# Mutations in a nanobody against a BACON domain-containing protein

The target is a BACON domain-containing protein from Rikenellaceae.

Target sequence: MKLKLITKLILVVPLLLGGTACQKQTVSEVHDTVVIKTTLAAKTPATLVGGGTDQITISATSDWSLEGEDWFTIEPASGTKGVSESTITTQPNTTGADRIGTIRLNAGSYTSTYTFTQAGK

Starting nanobody, numbered sequentially along the chain: QVQLVESGGGLVQAGGSLKVSCAASGRADRLKFMAWFRQAPGKEREFVSGIKKDGTTYYADSVKGRFTISRDNTKNTVSLQMDSLKPEDTAVYYCAARSFSGSPSFSPRSFAYWGQGTQVTVSS

Predicted complex (target, then binder):
């Protein structure tokens, strides 16, 4: 029966694809970036024109790595699954304009990006 | 996102030479600093040599004058030529990379990407 085969294939494919991947990305984006809401918000040391040091929190379901930009450092930049804390250190902003810092989290097959703004003045 | 694959490890007699290479794939164009670390049994992973994208090189004191790091930015490869090898150079050699070139820190913790390691054994 062609209809039964199509129904089984459709049921298996939706259960194996798509929706759960979005949920695993939200672990890194929504709740693991509490540091972004707390330490990389406006007027924290790392977001000021003079630069500074702040902390971020990573919650990952697998081993993870962080990639940033040349004007700030991240340490640790990799770790194991669970909750970890990394130190972000920004250089002074000499460009004269606000700049966007992008932090890319990789954990297994999932990636997330987080942004902050460093003041230009 | 970035994969690092080492090659060229092996067994060599003291006084001999060996070259290890590391190929980076994926978004490797963002790798501003690439480095070699090594770890002997029972010891901490230690910095051996590093190279910026602009060609600036760094060496641990223990390998200066014997080791030469080089980088091909078009192939995203880094190589370490190891001459005048000593038994104390025996270790697993790891390729490592990060997105930033600044900061004087060569701590393993500042590196986002790591290869699997390649064994270098120097016999007496």
């Amino acid at each position: 029966m062609k209809l039964k085969l199509i129904t089984k294939l459709i049921l298996v494919v939706p259960l194996l694809l798509g929706g759960t991947a979005c949920q695993k990305q939200t672990v890194s984006e929504v709740h693991d970036t509490v540091v972004i809401k707390t330490t990389l918000a406006a007027k924290t040391p790392a977001t000021l024109v003079g630069g500074g040091t702040d902390q971020i929190t990573i919650s990952a379901t697998s081993d993870w790595s962080l990639e940033g930009e040349d004007w700030f450092t991240i340490e640790p930049a990799s770790g194991t699954k669970g909750v970890s804390e990394s130190t972000i250190t920004t250089q002074p902003n000499t460009t004269g304009a606000d700049r966007i810092g992008t932090i890319r989290l990789n954990a297994g097959s999932y990636t997330s990006t987080y942004t902050f703004t460093q003041a230009g003045k | 996102q970035v994969q690092l694959v080492e090659s060229g490890g092996g067994l060599v007699q003291a006084g001999g030479s060996l070259k290890v290479s590391c190929a980076a794939s994926g978004r490797a164009d963002r790798l501003k600093f690439m480095a070699w670390f090594r770890q002997a049994p029972g010891k901490e992973r230690e910095f051996v040599s590093g190279i910026k994208k602009d060609g600036t090189t760094y060496y641990a004191d223990s390998v200066k004058g014997r080791f030469t790091i080089s980088r091909d930015n078009t192939k995203n490869t880094v190589s370490l030529q190891m001459d005048s090898l000593k038994p104390e150079d025996t270790a697993v050699y790891y390729c490592a990379a990060r997105s930033f070139s600044g900061s004087p820190s060569f701590s393993p913790r500042s590196f986002a990407y790591w290869g699997q390691g390649t064994q270098v054994t120097v016999s007496s």

All structures and effects described here are computed predictions of the interface, not measurements.

## S101R

Replacing the nanobody's S101, in CDR3, with arginine is expected to reduce affinity. The serine hydrogen-bonds to target D70 through both backbone and side chain. Arginine might seem a natural partner for aspartate, but the mutant cannot be placed reliably on the target, suggesting that a short polar group fits better. The starting design stays.

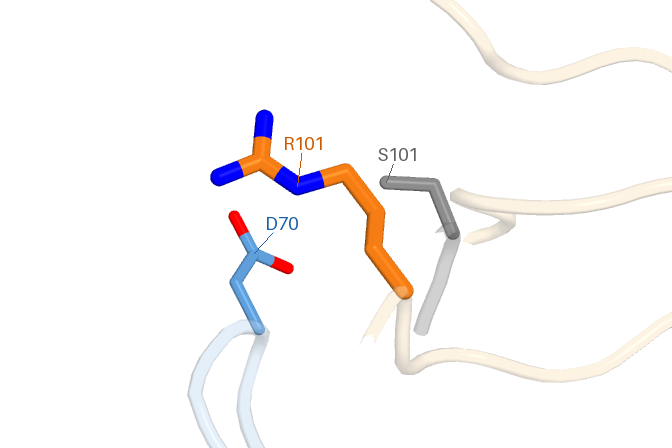
S101R beside target D70, with the old side chain gray, the new one orange and target residues blue. Each close-up shows one of several predicted models, with close polar atoms joined by dashes; some don't hold up in repeat predictions, and the text doesn't count them.

## R109F

With R109F in CDR3, the nanobody is less likely to bind, by the model. R109 lies against target E75 and P76, forms a salt bridge with E75 and shares a backbone hydrogen bond with A77. Phenylalanine cannot supply the charge, which may explain why no dependable binding arrangement emerges. R109 is kept.

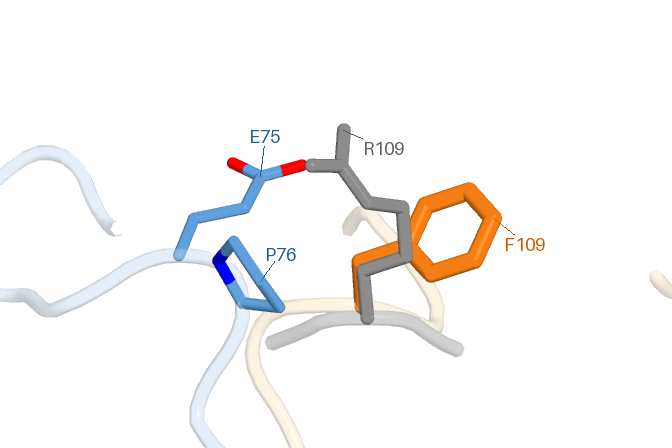
R109F with target E75 and P76.

## K32R

The conservative CDR1 mutation K32R is expected to enhance affinity greatly. Lysine forms a salt bridge with target D70, whereas arginine simply rests against that residue. Elsewhere, nanobody S99 gains contact with target G68, and nanobody F100 with target I74. The benefit may therefore lie in better seating of CDR3. This mutant becomes the best design so far.

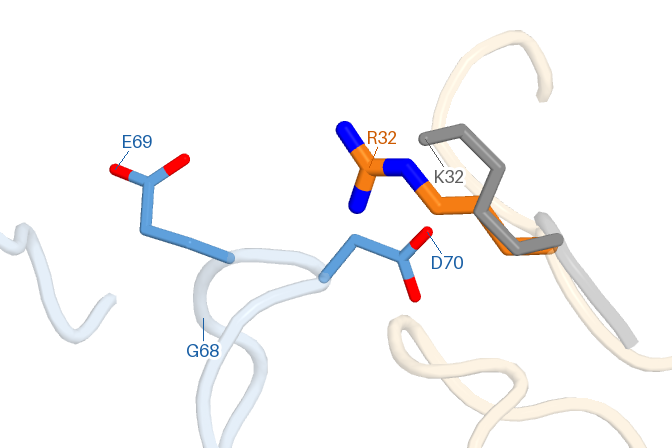
K32R alongside target G68, E69 and D70.

## R30N

A large predicted loss of affinity follows from R30N, also in CDR1. Arginine only grazes target E67, and asparagine finds no lasting partner, while nanobody S99 loses its packing against target G68. Such modest changes hardly explain the size of the effect, though removing a positive charge near an acidic surface may contribute. R30 remains.

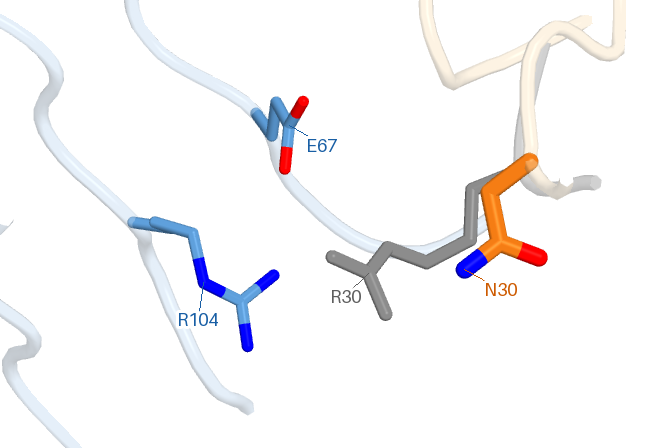
R30N with target E67 and R104.

## G102H

By the model, G102H in CDR3 makes binding more likely. Glycine has only marginal contact with target D70 and T73. Histidine hydrogen-bonds to the D70 backbone and fits against target W71, F72, T73 and Q91, so its polar ring appears to cover previously unused surface.

Other contacts appear too: nanobody R32 hydrogen-bonds to the target's G68 backbone, and nanobody F100 and Y113 meet target F72 and S65, respectively. The best design so far now carries K32R and G102H.

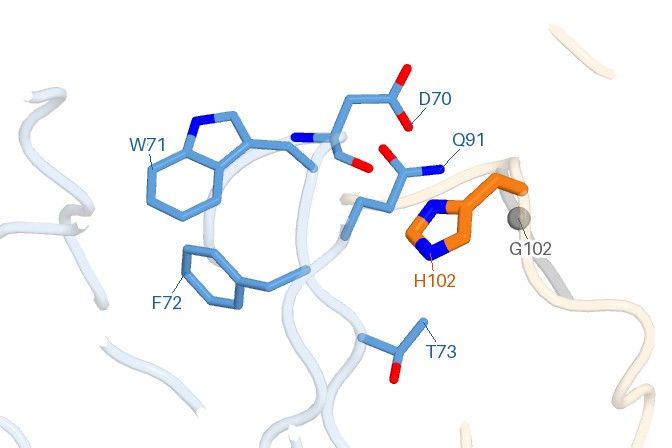
G102H among target D70, W71, F72, T73 and Q91.

## Y113F

Removing a CDR3 hydroxyl through Y113F leaves expected affinity essentially unchanged. Tyrosine touches target S65 and hydrogen-bonds to E67 and N106, while phenylalanine instead leans on E67. The hydrogen bonds seem dispensable, or the new packing offsets their loss. With no clear gain, Y113 is retained.

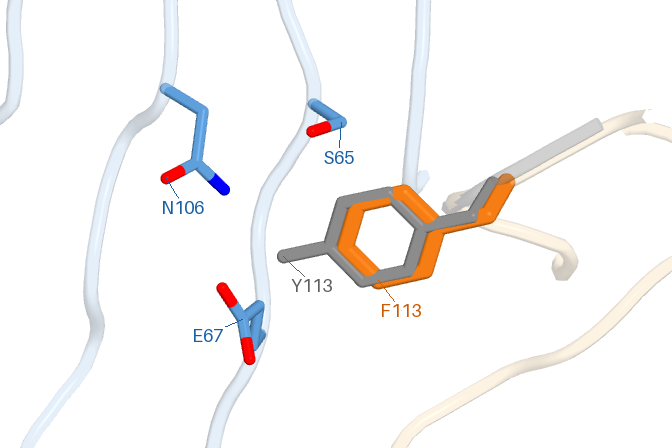
Y113F with target S65, E67 and N106.

## S110L

The CDR3 mutant S110L is far less likely to bind, by the model, and is set aside. Serine only skims target I74, E75 and A77, yet leucine leaves the complex without a reliable geometry. A residue with little contact may still occupy a space too tight for a branched hydrophobic group.

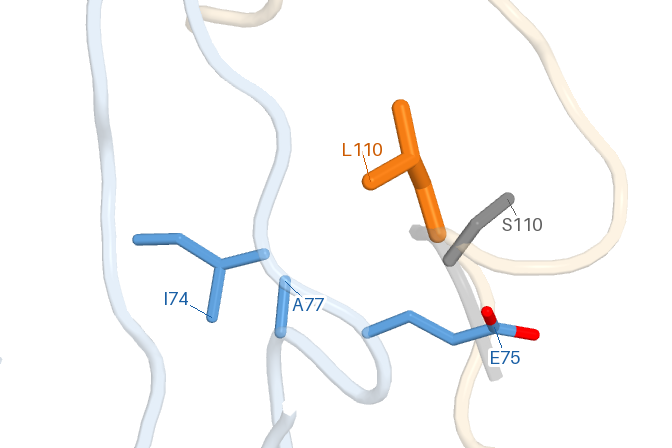
S110L near target I74, E75 and A77.

## F100L

Exchanging F100 for leucine in CDR3 is expected to reduce affinity sharply. The phenyl ring lies across target D70, F72, T73 and I74, and without it the model finds no convincing placement. Hydrophobicity alone seems insufficient here, and the broad, flat ring probably matters. F100 stays.

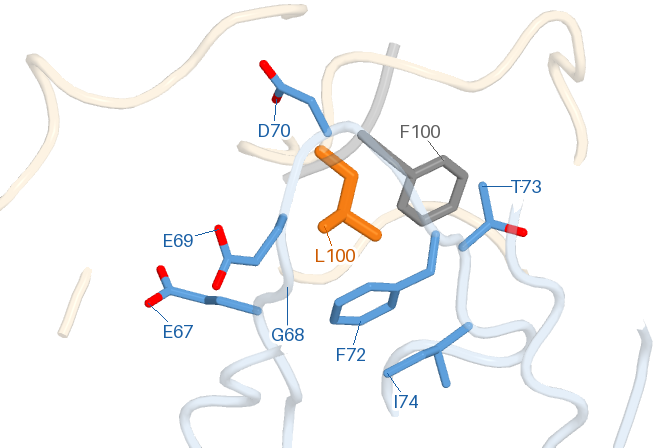
F100L with target E67, G68, E69, D70, F72, T73 and I74.

## A112W

Modelled binding becomes much less likely with A112W in CDR3. Alanine sits against target A77, whereas the tryptophan mutant has no trustworthy bound structure. The large indole plausibly crowds a place where the two proteins approach closely, and the mutation is dropped.

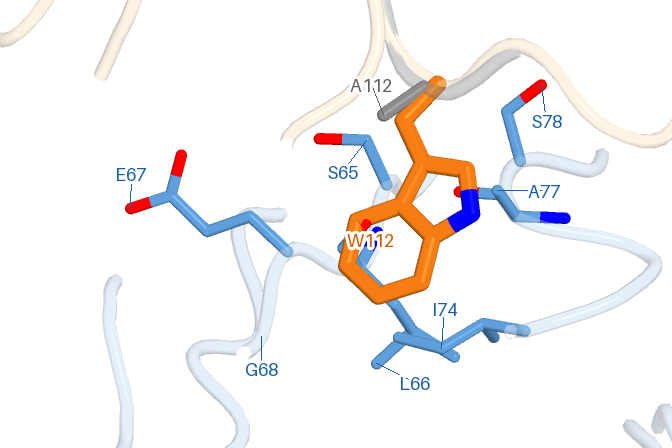
A112W laid onto the earlier design's pose, with target S65, L66, E67, G68, I74, A77 and S78.

## A112V

Valine at the same position, A112V, is expected to reduce affinity greatly. Alanine's contact with target A77 again gives way to an uncertain complex. Since even this modest enlargement is poorly tolerated, the site probably has room for little more than a methyl group. A112 is kept.

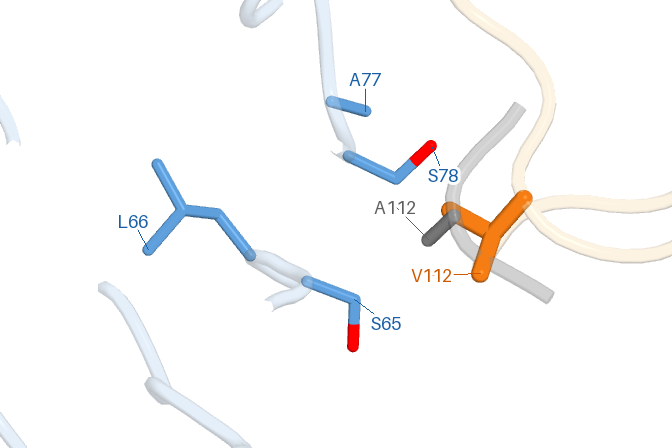
A112V with target S65, L66, A77 and S78.

## R32L

Compared with the best design so far, the CDR1 mutant R32L is less likely to bind, by the model. Leucine preserves contact with target D70 but lacks the hydrogen bond to the G68 backbone. Nanobody R30 also loses a salt bridge with target E69, and nanobody F100 parts from target F72. Arginine is retained, and its advantage over both lysine and leucine may reflect the reach and hydrogen bonding of its guanidinium group.

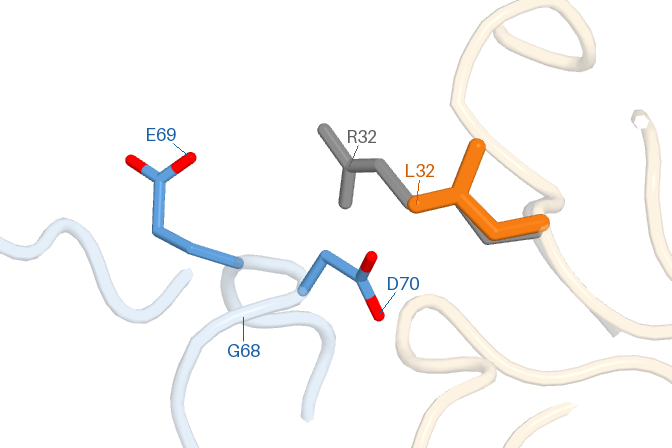
R32L beside target G68, E69 and D70.

## R27P

Predicted affinity holds about level when R27P is introduced in CDR1. Arginine forms a salt bridge with target E67 but also lies against the like-charged target R104. Proline makes no persistent contact, and nanobody R30 now approaches R104. Attraction and repulsion at position 27 may roughly cancel. The mutation is not carried forward.

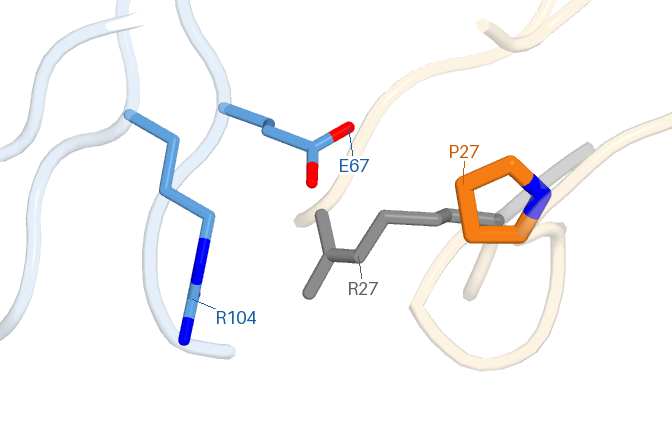
R27P with target E67 and R104.

## S107N

In CDR3, S107N is expected to reduce affinity substantially. Serine only brushes target E75, while asparagine rests against it and adds a hydrogen bond. However, nanobody R30 loses its salt bridge with target E69 and nears target R104. Target G68 also loses its hydrogen bond from nanobody R32 and its packing with nanobody S99. The local gain apparently comes at the expense of the wider interface, so S107 stays.

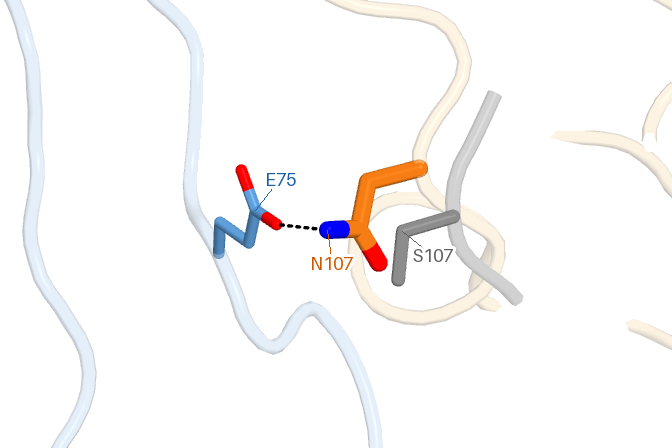
S107N next to target E75.

## Y113N

The model makes the CDR3 mutant Y113N far less likely to bind. Asparagine still hydrogen-bonds to target E67 but no longer reaches S65 or N106. Nanobody R32, S99 and F100 also lose contacts with target G68, E67 and F72, respectively. Read alongside the neutral Y113F, this suggests that the aromatic ring matters more than the hydrogen bonds. Tyrosine remains.

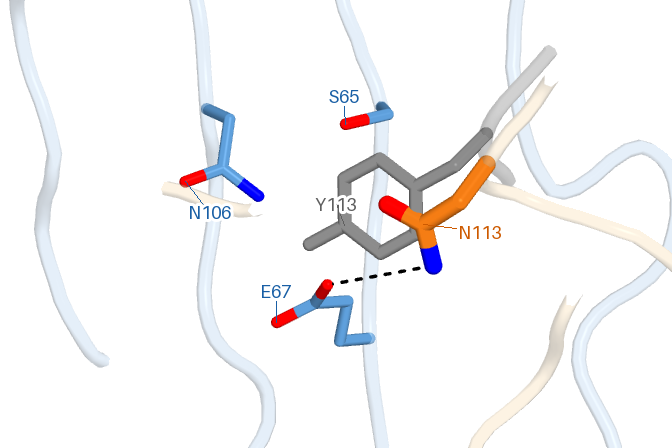
Y113N with target S65, E67 and N106.

## R109N

Expected affinity falls steeply with R109N in CDR3. Asparagine keeps the packing against target E75 and P76 and the backbone bond to A77, but gives up the E75 salt bridge. Nanobody R30, R32 and S99 undergo the same changes as in S107N. Both replacements tried at position 109 are uncharged, which points to a role for the ion pair. R109 is retained.

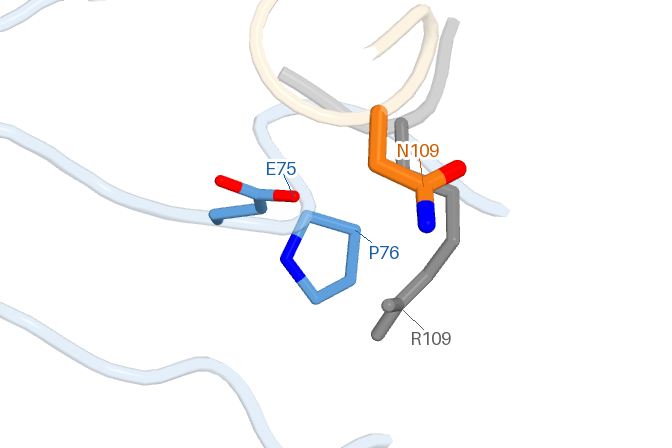
R109N beside target E75 and P76.

## F111W

Enlarging a CDR3 ring through F111W makes binding less likely, by the model. The backbone hydrogen bond to target S78 survives, but nanobody R32, S99 and F100 lose contacts with target G68, E67 and I74, respectively. The extra bulk may act indirectly by shifting the loop. F111 stays.

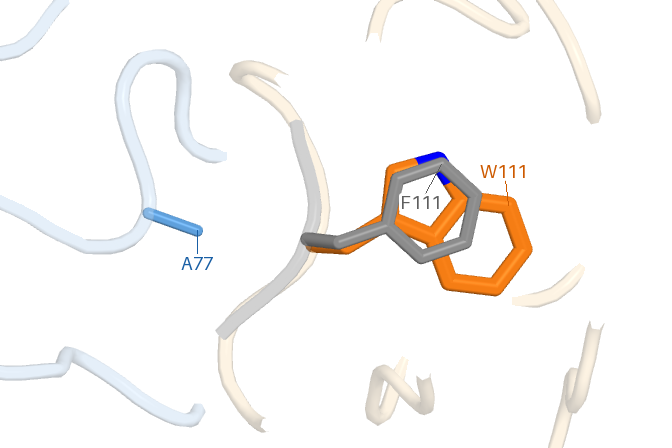
F111W near target A77.

## The design with K32R and G102H

The best design overall carries K32R and G102H. Its interface is predicted with confidence, and the two mutations together are expected to enhance affinity greatly over the start.

Final sequence: QVQLVESGGGLVQAGGSLKVSCAASGRADRLRFMAWFRQAPGKEREFVSGIKKDGTTYYADSVKGRFTISRDNTKNTVSLQMDSLKPEDTAVYYCAARSFSHSPSFSPRSFAYWGQGTQVTVSS

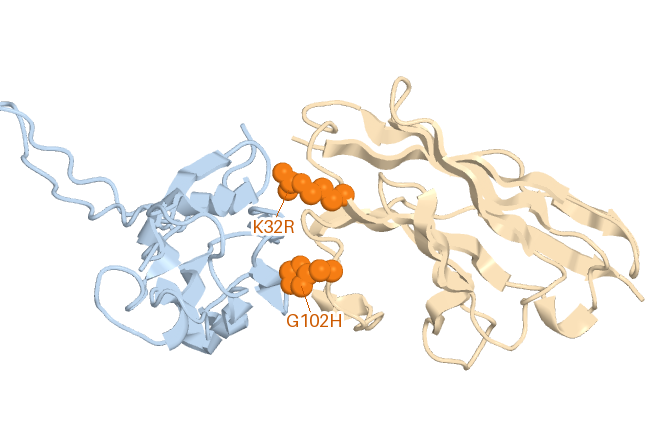
The final complex, with the target pale blue, the nanobody pale orange and the side chains introduced by K32R and G102H as orange spheres.

## What the target wants from a binder

The predictions favor arginines facing the target's acidic residues: nanobody R30 and R32 at the G68–D70 loop, and nanobody R109 at E75. They also favor rings, with nanobody F100 and H102 covering the target around F72 and T73, and tyrosine or phenylalanine at nanobody position 113 near target E67. Nanobody S101 supplies compact hydrogen bonding to target D70, while position 27 tolerates the loss of its arginine.

In the binder, the model disfavors enlarging S101, S107, S110, F111 or A112, removing the charge at 30, 32 or 109, and giving up the ring at 100 or 113. Added bulk improves predicted binding at positions 32 and 102, where contacts elsewhere in the interface grow along with it.